Scientist: A methionine on one of the target's helices lies among several oily side chains of the binder. The target is a STAS/SEC14 domain-containing protein from Pontibacter, possibly just one domain of it, and the binder is a 66-residue, three-helix minibinder.

Target sequence: MFVLKKDYATAEVDIKKSRLKLTWLRQPNEEEFKEAFSVSMETVRENELRFFLADNRVGINMDLALQRWAANFGTEISDKLKLERYARVIPPDAMQEVVSYKMFDYVTQHQASAELELKVFYRMDEAEKWLFENQKHANKPSRKYK

Starting binder: DDVSLEEFMRHYRRVMDDGDADLARRFRREGLRIVSNRRTSPAERARRVYRLAKRLADEVLARRRQ

Structure prediction before any mutation:
Amino acid sequence: MFVLKKDYATAEVDIKKSRLKLTWLRQPNEEEFKEAFSVSMETVRENELRFFLADNRVGINMDLALQRWAANFGTEISDKLKLERYARVIPPDAMQEVVSYKMFDYVTQHQASAELELKVFYRMDEAEKWLFENQKHANKPSRKYK
Amino acid sequence: DDVSLEEFMRHYRRVMDDGDADLARRFRREGLRIVSNRRTSPAERARRVYRLAKRLADEVLARRRQ
């Protein structure tokens, strides 16, 4: 189900996989970026989604202020989120890797949940494998001893 | 190892905006080689890319002074 379907981005919910997928289709401007990210994060909150897949393979360039805005937005509502894993798929690009890593450090320092894991991938199949790696055993007994 | 994102982007922009085409190609080529090396951690790759950007940015500044 699409919660956003624009020429610059799509956001798709898969309830069965507990996943939001935000796909960038071209370089957004500031207003477009904020709209797509806000819709995505509110959808994650409303549906208690566990997994976020950001498909950045078209190679978008966000200025640092926008990236910090996004991190702060997520941090401000983080106590209401059930998000467990965030995967960002980028092209193999040295600048984008450094920016992604530094932003993940920032999020980790300011997140309310210590359980959120963030990773960068160059391949979509590896990102999906990592996001859903415990789906094969969906009722794993990580909380089995009450 | 106190790499700030602002410092990295300053060096990166100096290389890509103020450097000649040769320096930009060197950053892209060497940067891709760094991030393609699967034996290093993401943190180490980021540190190596930062050092590359700083080294090439210093070349831009040195050439401008001459």
């Amino acid at each position: 189900m699409f919660v956003l379907k624009k020429d610059y981005a799509t956001a798709e919910v898969d309830i069965k996989k507990s996943r939001l997928k935000l796909t960038w289709l071209r370089q957004p401007n500031e207003e477009e970026f904020k709209e797509a990210f806000s819709v995505s994060m509110e959808t994650v909150r409303e549906n208690e989604l566990r997994f976020f897949l950001a498909d950045n393979r078209v190679g978008i360039n966000m200025d640092l202020a926008l990236q910090r805005w996004a991190a702060n937005f997520g941090t401000e509502i983080s106590d209401k989120l059930k998000l467990e894993r965030y995967a960002r798929v980028i092209p193999p690009d040295a600048m984008q890797e450094v920016v992604s890593y530094k932003m993940f450090d920032y999020v980790t320092q300011h997140q309310a949940s210590a359980e959120l894991e963030l990773k960068v991938f160059y391949r979509m199949d590896e990102a999906e494998k990592w996001l859903f790696e415990n789906q094969k055993h969906a009722n794993k007994p990580s909380r089995k001893y009450k | 190892d106190d790499v700030s994102l602002e410092e990295f982007m300053r060096h990166y922009r100096r290389v890509m905006d103020d450097g000649d085409a040769d320096l930009a190609r060197r950053f892209r080529r060497e940067g891709l080689r760094i991030v393609s090396n699967r034996r290093t951690s993401p943190a180490e790759r980021a540190r190596r890319v930062y050092r590359l950007a700083k080294r090439l940015a210093d070349e831009v500044l040195a050439r401008r002074r001459q």

How do they meet?

Colleague: That methionine is Met95. With the target's Leu64, Val98 and Val99, it forms a hydrophobic surface for the binder's first helix. The second helix lies by the target's Pro92 and Ala94, and the third by Glu97, Val98 and Tyr101. Nothing here is measured: structures and binding effects are all computed.

Scientist: In the first trial, would you expect Val35→Ile to help the binder engage the target?

Colleague: Yes, it is predicted to help. Val35, on the second helix, touches the target's Ala94 and Glu97. Isoleucine keeps both and reaches Pro92, Asp93 and Tyr122, probably because its extra carbon fills spare room. The binder's Arg38 also gains a hydrogen bond to Tyr122. This becomes the current lead.

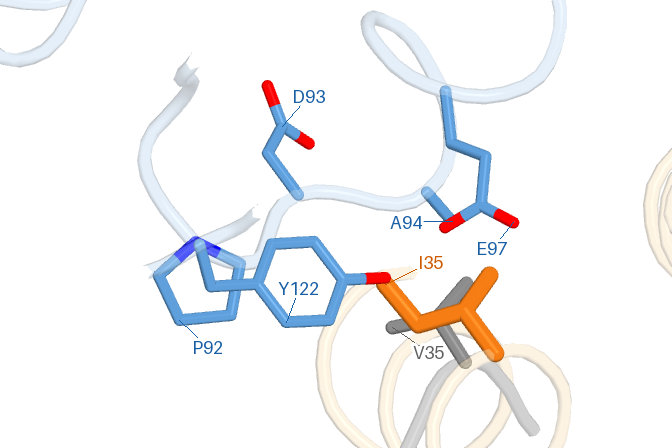
Val35→Ile by Pro92, Asp93, Ala94, Glu97 and Tyr122, with the old side chain gray, the new one orange and target residues blue. Only one of the repeated predictions is pictured each time, with dashes for its possible hydrogen bonds; a bond that most other predictions lack is treated as absent in the text.

Scientist: Would Ile35→Asn strengthen the grip?

Colleague: No, the predicted grip weakens. Asparagine hydrogen-bonds to the target's Glu97 but loses isoleucine's other contacts, and the binder's Arg38 lets go of Tyr122. One polar bond apparently cannot replace that broad packing.

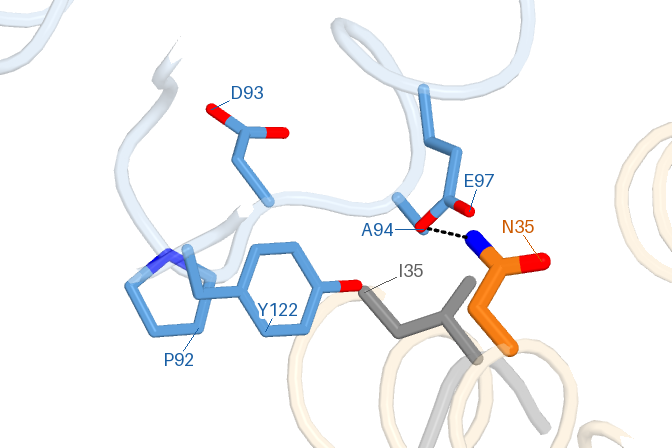
Ile35→Asn beside the target's Pro92, Ala94, Glu97 and Tyr122.

Scientist: What verdict would you give Ile35→Tyr?

Colleague: Very unfavourable; predicted binding drops sharply. No reliable bound arrangement emerges, so I can only infer that the ring is too large for isoleucine's niche.

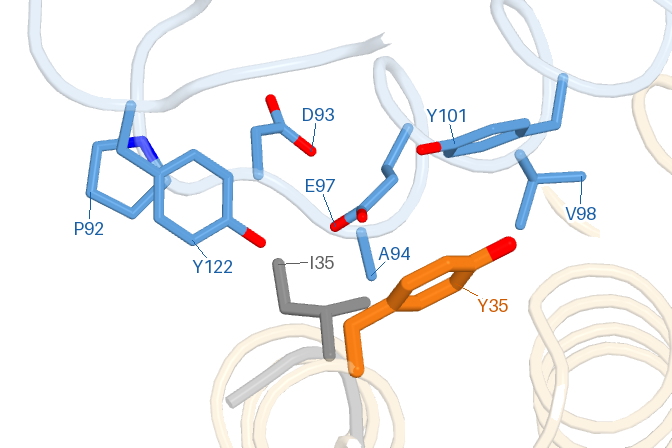
Ile35→Tyr near the target's Ala94, Glu97, Tyr101 and Tyr122.

Scientist: Should a variant with Phe27→Ile + Gly31→Asp bind worse than the current lead?

Colleague: Yes, far worse in the prediction. In the lead's second helix, Phe27 rests against the target's Ala94 and Gly31 grazes it. The variant cannot be placed with confidence. Losing the ring or crowding a charge against Ala94 could be responsible.

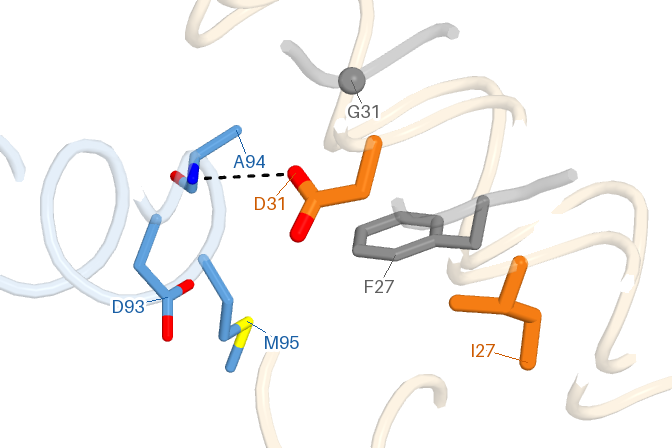
Phe27→Ile + Gly31→Asp by the target's Asp93, Ala94 and Met95.

Scientist: If the binder carried Pro42→Tyr, would binding get stronger?

Colleague: No, it is expected to weaken. Pro42, on the third helix, lies against the target's Tyr101. Tyrosine keeps that contact and adds Glu97 and Val120, while the binder's Ala43 and Ala46 also meet Tyr101. These added contacts leave the decline unexplained.

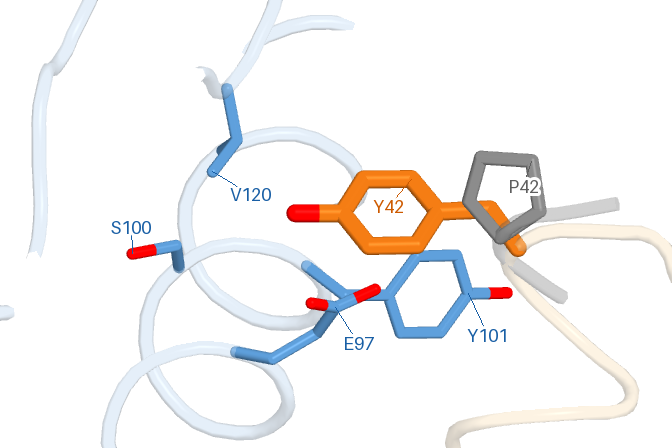
Pro42→Tyr among the target's Glu97, Ser100, Tyr101 and Val120.

Scientist: Does Pro42→Ala hurt binding?

Colleague: No, predicted binding is essentially unchanged. Alanine still meets the target's Tyr101, suggesting that a compact side chain suffices. The current lead keeps proline.

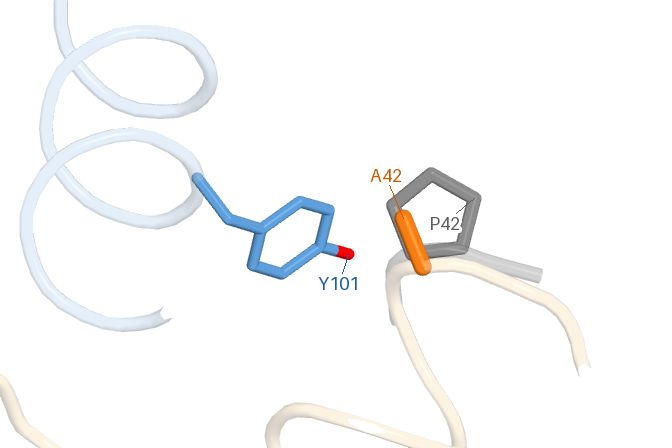
Pro42→Ala next to the target's Tyr101.

Scientist: Would you expect Phe8→Leu to help engagement?

Colleague: Yes, it should help, according to the prediction. On the first helix, leucine touches the target's Met95 and Val98 just as phenylalanine does, while the binder's Phe27 shifts from Ala94 to Met95. The smaller side chain may let the surfaces settle together better. Leu8 joins Ile35 in the current lead.

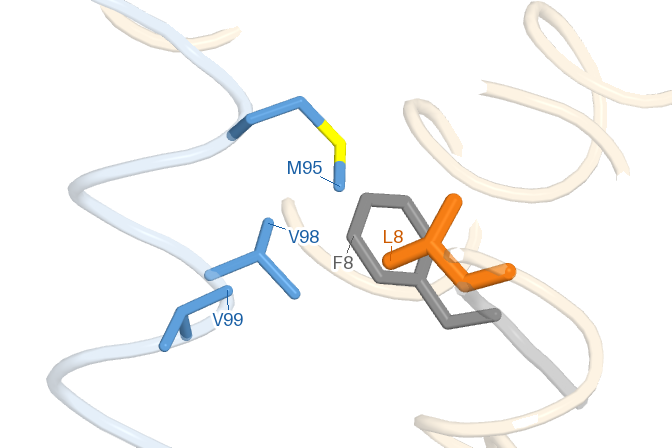
Phe8→Leu facing the target's Met95, Val98 and Val99.

Scientist: Would Leu5→Ser + Glu6→Arg strengthen the grip?

Colleague: No, the modelled grip weakens. The binder's Leu5 nestles against the target's Leu64, Val99 and Lys102, whereas serine only brushes Lys102. Glu6 forms a salt bridge with the target's Arg68, whereas arginine, sharing its charge, finds no lasting partner. Either loss could matter.

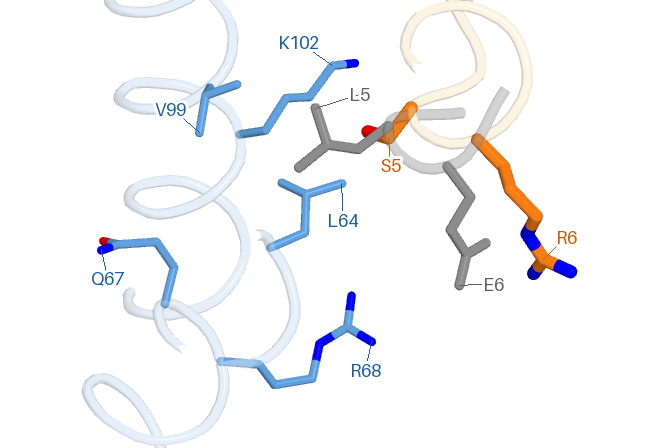
Leu5→Ser + Glu6→Arg near the target's Leu64, Arg68, Val99 and Lys102.

Scientist: What is your verdict on Glu6→Tyr + Leu8→Ala?

Colleague: Strongly unfavourable; computed binding falls a long way. Tyrosine gives up the salt bridge and merely skims the target's Leu64. Alanine loses Val98 and hardly reaches Met95. The binder's Tyr50 picks up Val98, but its Val3 loses a backbone hydrogen bond to Lys102. The replacements' effects cannot be separated.

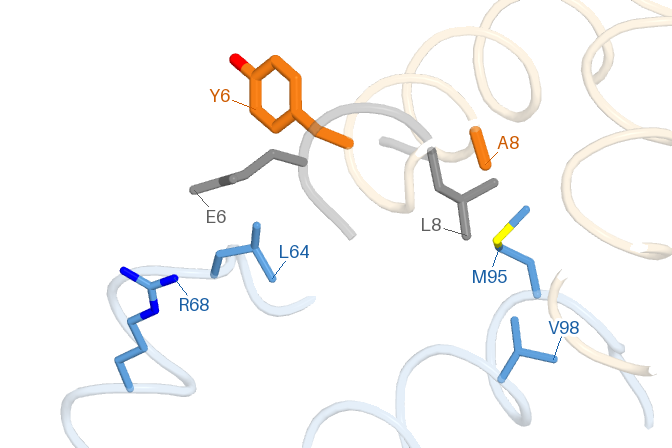
Glu6→Tyr + Leu8→Ala by the target's Leu64, Arg68, Met95 and Val98.

Scientist: Should Ser4→Asp + Leu8→Gln bind worse than the current lead?

Colleague: No, it is predicted to bind better. Neither serine nor aspartate at position 4 holds a steady target contact. Glutamine keeps the target's Met95 but releases Val98, while the binder's Met9 gains Met62 and its Phe27 leaves Met95. Aspartate might stabilise the start of the helix, but the contacts give no clear explanation, and neither replacement earns the credit alone. Both enter the current lead.

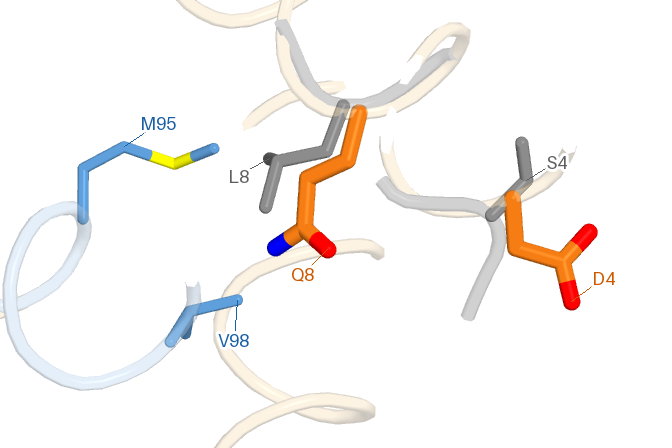
Ser4→Asp + Leu8→Gln, with the target's Met95 and Val98.

Scientist: If this lead carried Ile35→Val, would binding get stronger?

Colleague: No, it is predicted to weaken greatly, and the binder's placement becomes uncertain. Valine does sit against the target in the starting design, so the current lead may depend more on isoleucine's reach toward the target's Pro92, Asp93 and Tyr122.

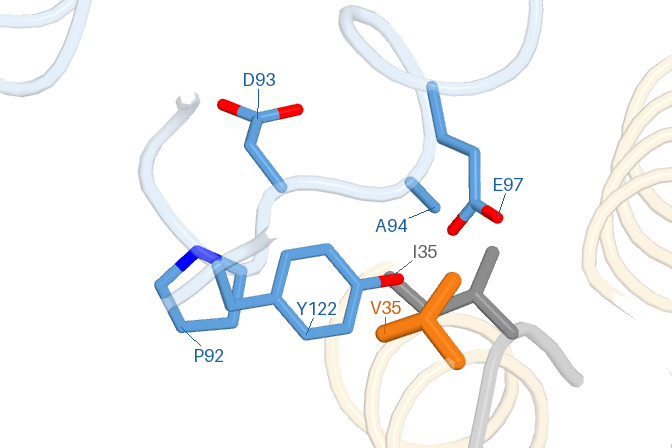
Ile35→Val beside the target's Pro92, Asp93, Ala94, Glu97 and Tyr122.

Scientist: Does Ile35→Ala hurt binding?

Colleague: Yes, badly, in the prediction. Again there is no dependable bound structure. A lone methyl group presumably leaves most of isoleucine's niche empty.

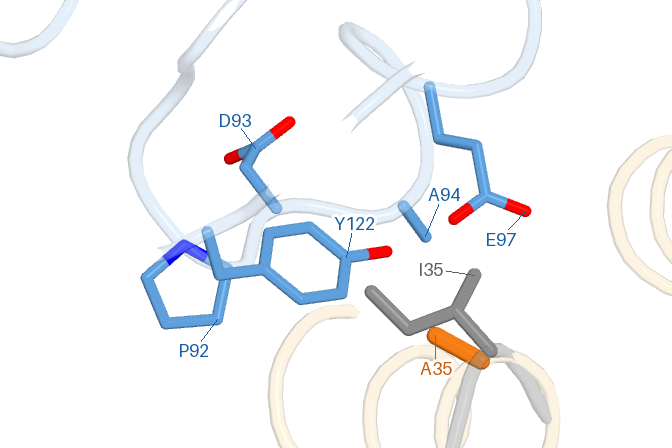
Ile35→Ala laid onto the earlier design's pose, near the target's Pro92, Ala94, Glu97 and Tyr122.

Scientist: Would you expect Leu32→Glu to help engagement?

Colleague: No, it is expected to hinder it. Leu32, on the second helix, only grazes the target's Pro92. Glutamate makes fuller contact, and the binder's Arg38 regains a hydrogen bond to Tyr122, absent in the current lead. However, the binder's Met9 loses Met95, which may outweigh those gains.

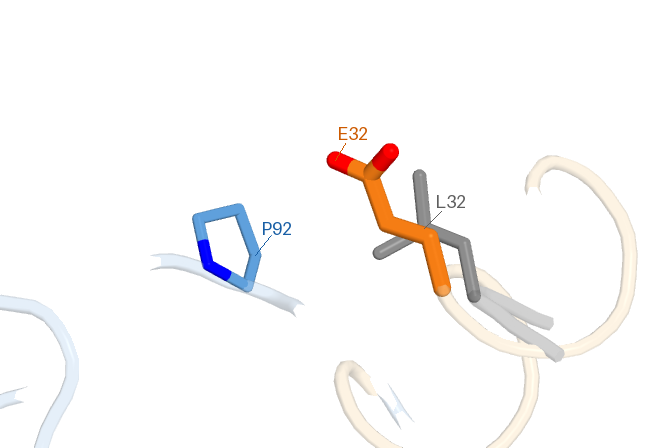
Leu32→Glu next to the target's Pro92.

Scientist: Would Ile35→Leu strengthen the grip?

Colleague: No, the predicted grip is much weaker. Leucine keeps the target's Pro92, Asp93, Ala94 and Glu97 but misses Tyr122. The binder's Arg38 also loses its salt bridge to Glu97, and its Met9 loses Met62. As leucine and isoleucine are the same size, the branching pattern seems to matter.

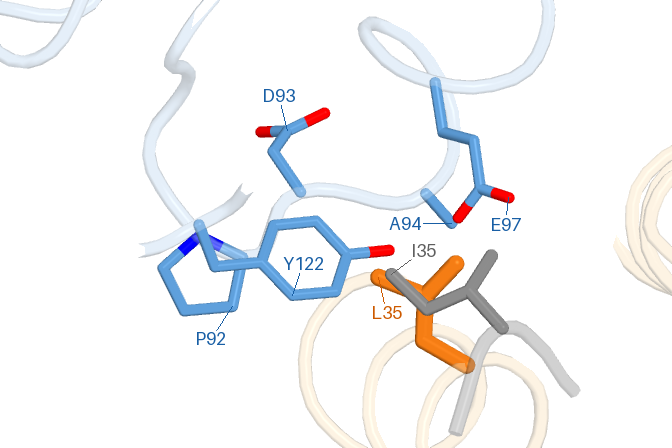
Ile35→Leu among the target's Pro92, Asp93, Ala94, Glu97 and Tyr122.

Scientist: What verdict would you give Gly31→Thr?

Colleague: Very unfavourable; predicted binding drops steeply, with no trustworthy placement. Glycine probably lets the second helix approach the target's Ala94, leaving little room for a side chain. That would also fit the earlier variant containing Asp31.

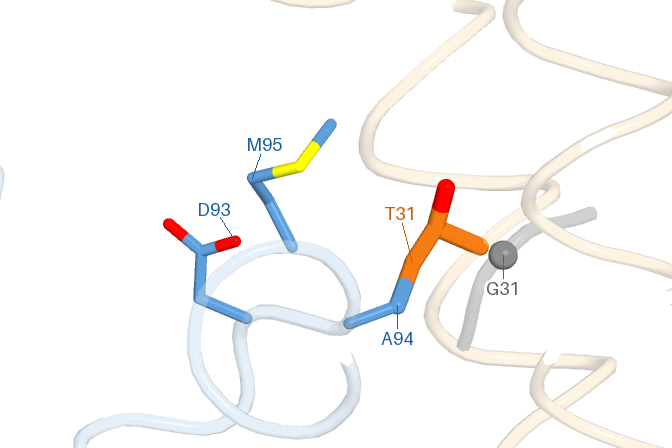
Gly31→Thr facing the target's Asp93, Ala94 and Met95.

Scientist: Should the Gln8→Tyr variant bind worse than the current lead?

Colleague: Yes, far worse, as modelled. Tyrosine keeps the target's Met95 and adds Val98, while the binder's Glu6 and Ala46 gain Leu64 and Tyr101, respectively. But its Met9 loses Met62 and Met95, and its Ile35 loses Tyr122. The ring may displace useful packing, consistent with leucine outperforming phenylalanine here.

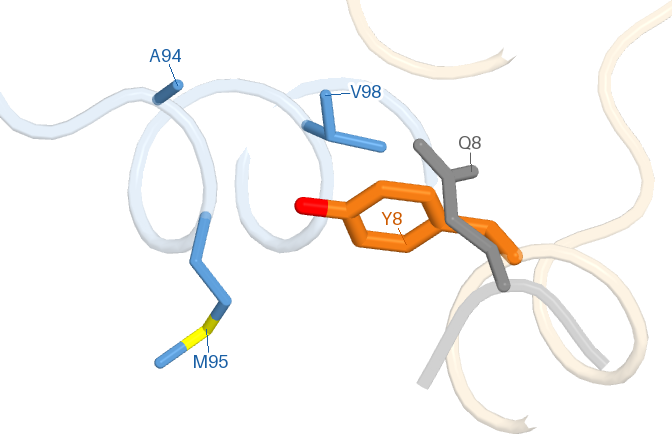
Gln8→Tyr by the target's Ala94, Met95 and Val98.

Scientist: If the binder carried Glu6→Arg + Gln8→Arg, would binding get stronger?

Colleague: No, it is predicted to weaken severely, and the binder sits differently. Position 6 trades its salt bridge with the target's Arg68 for a glancing touch on Pro92. Position 8 leaves Met95 and finds no steady partner. Added positive charge plausibly suits neither Arg68 nor the oily patch, though the two effects are entangled.

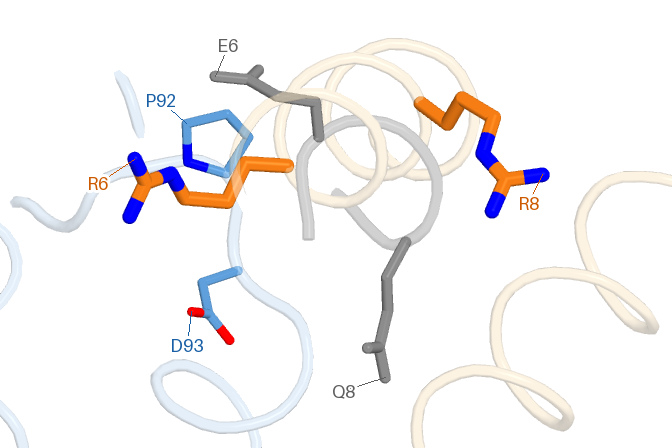
Glu6→Arg + Gln8→Arg with the old binder laid onto the new pose, near the target's Pro92 and Asp93.

Scientist: Does Leu5→Tyr hurt binding?

Colleague: Yes, the predicted loss is large. Like leucine, tyrosine touches the target's Leu64, Val99 and Lys102. The binder's Phe27 gains Met95, but its Met9 loses Met62 and Leu64, so the bulkier ring may prop that part of the first helix away.

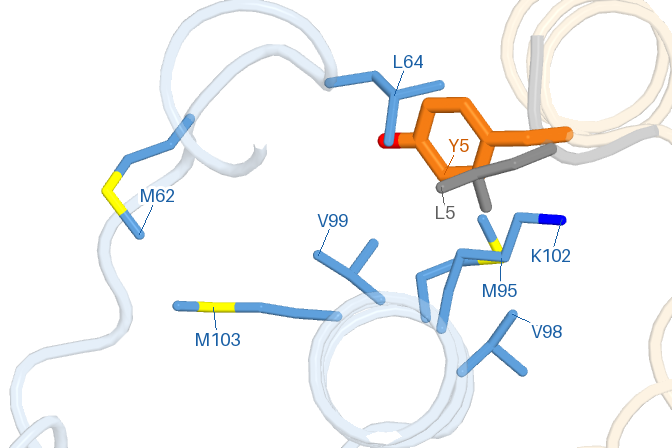
Leu5→Tyr among the target's Met62, Leu64, Val99, Lys102 and Met103.

Scientist: Which design comes out best overall?

Colleague: The one carrying Ser4→Asp + Phe8→Gln + Val35→Ile. It is predicted to bind far better than the starting design, with a confidently modelled interface.

Final binder: DDVDLEEQMRHYRRVMDDGDADLARRFRREGLRIISNRRTSPAERARRVYRLAKRLADEVLARRRQ

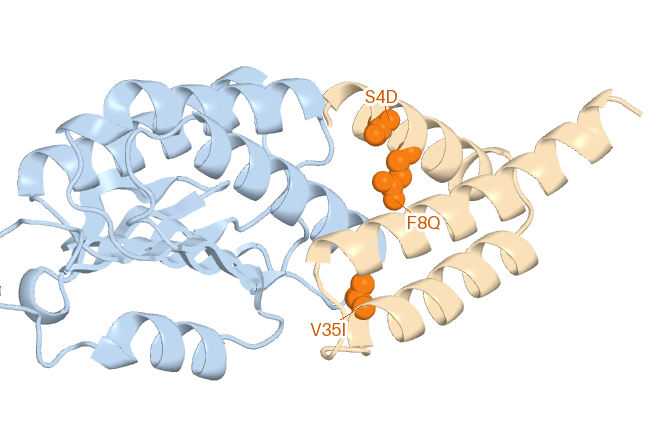
The final complex, with the target pale blue, the binder pale orange and side chains that differ from the start as orange spheres.

Scientist: So what does this target want from a binder?

Colleague: The predictions favour close fit over bulk. Binder position 35 wants isoleucine, spanning the target's Pro92, Asp93, Ala94, Glu97 and Tyr122; every smaller, polar, aromatic or differently branched alternative tried does worse. Nearby, they favour glycine at 31 and leucine over glutamate at 32.

On the binder's first helix, they favour leucine at 5 and a medium-sized side chain at 8, either leucine or, better still, glutamine paired with Asp4. The binder's Met9 and Tyr12 cover the target's Met62 and Met95, and several weaker variants lose Met9 contacts. Its Glu6 pairs with the target's Arg68 and looks worth keeping, though it is never replaced alone.

Elsewhere, the binder's Arg38 and Arg45 bridge to the target's Glu97, its Ala46 and Val49 meet Val98, and proline or alanine at 42 suits Tyr101. The predictions discourage aromatic rings at binder positions 5, 8, 35 and 42, even where a ring adds contacts.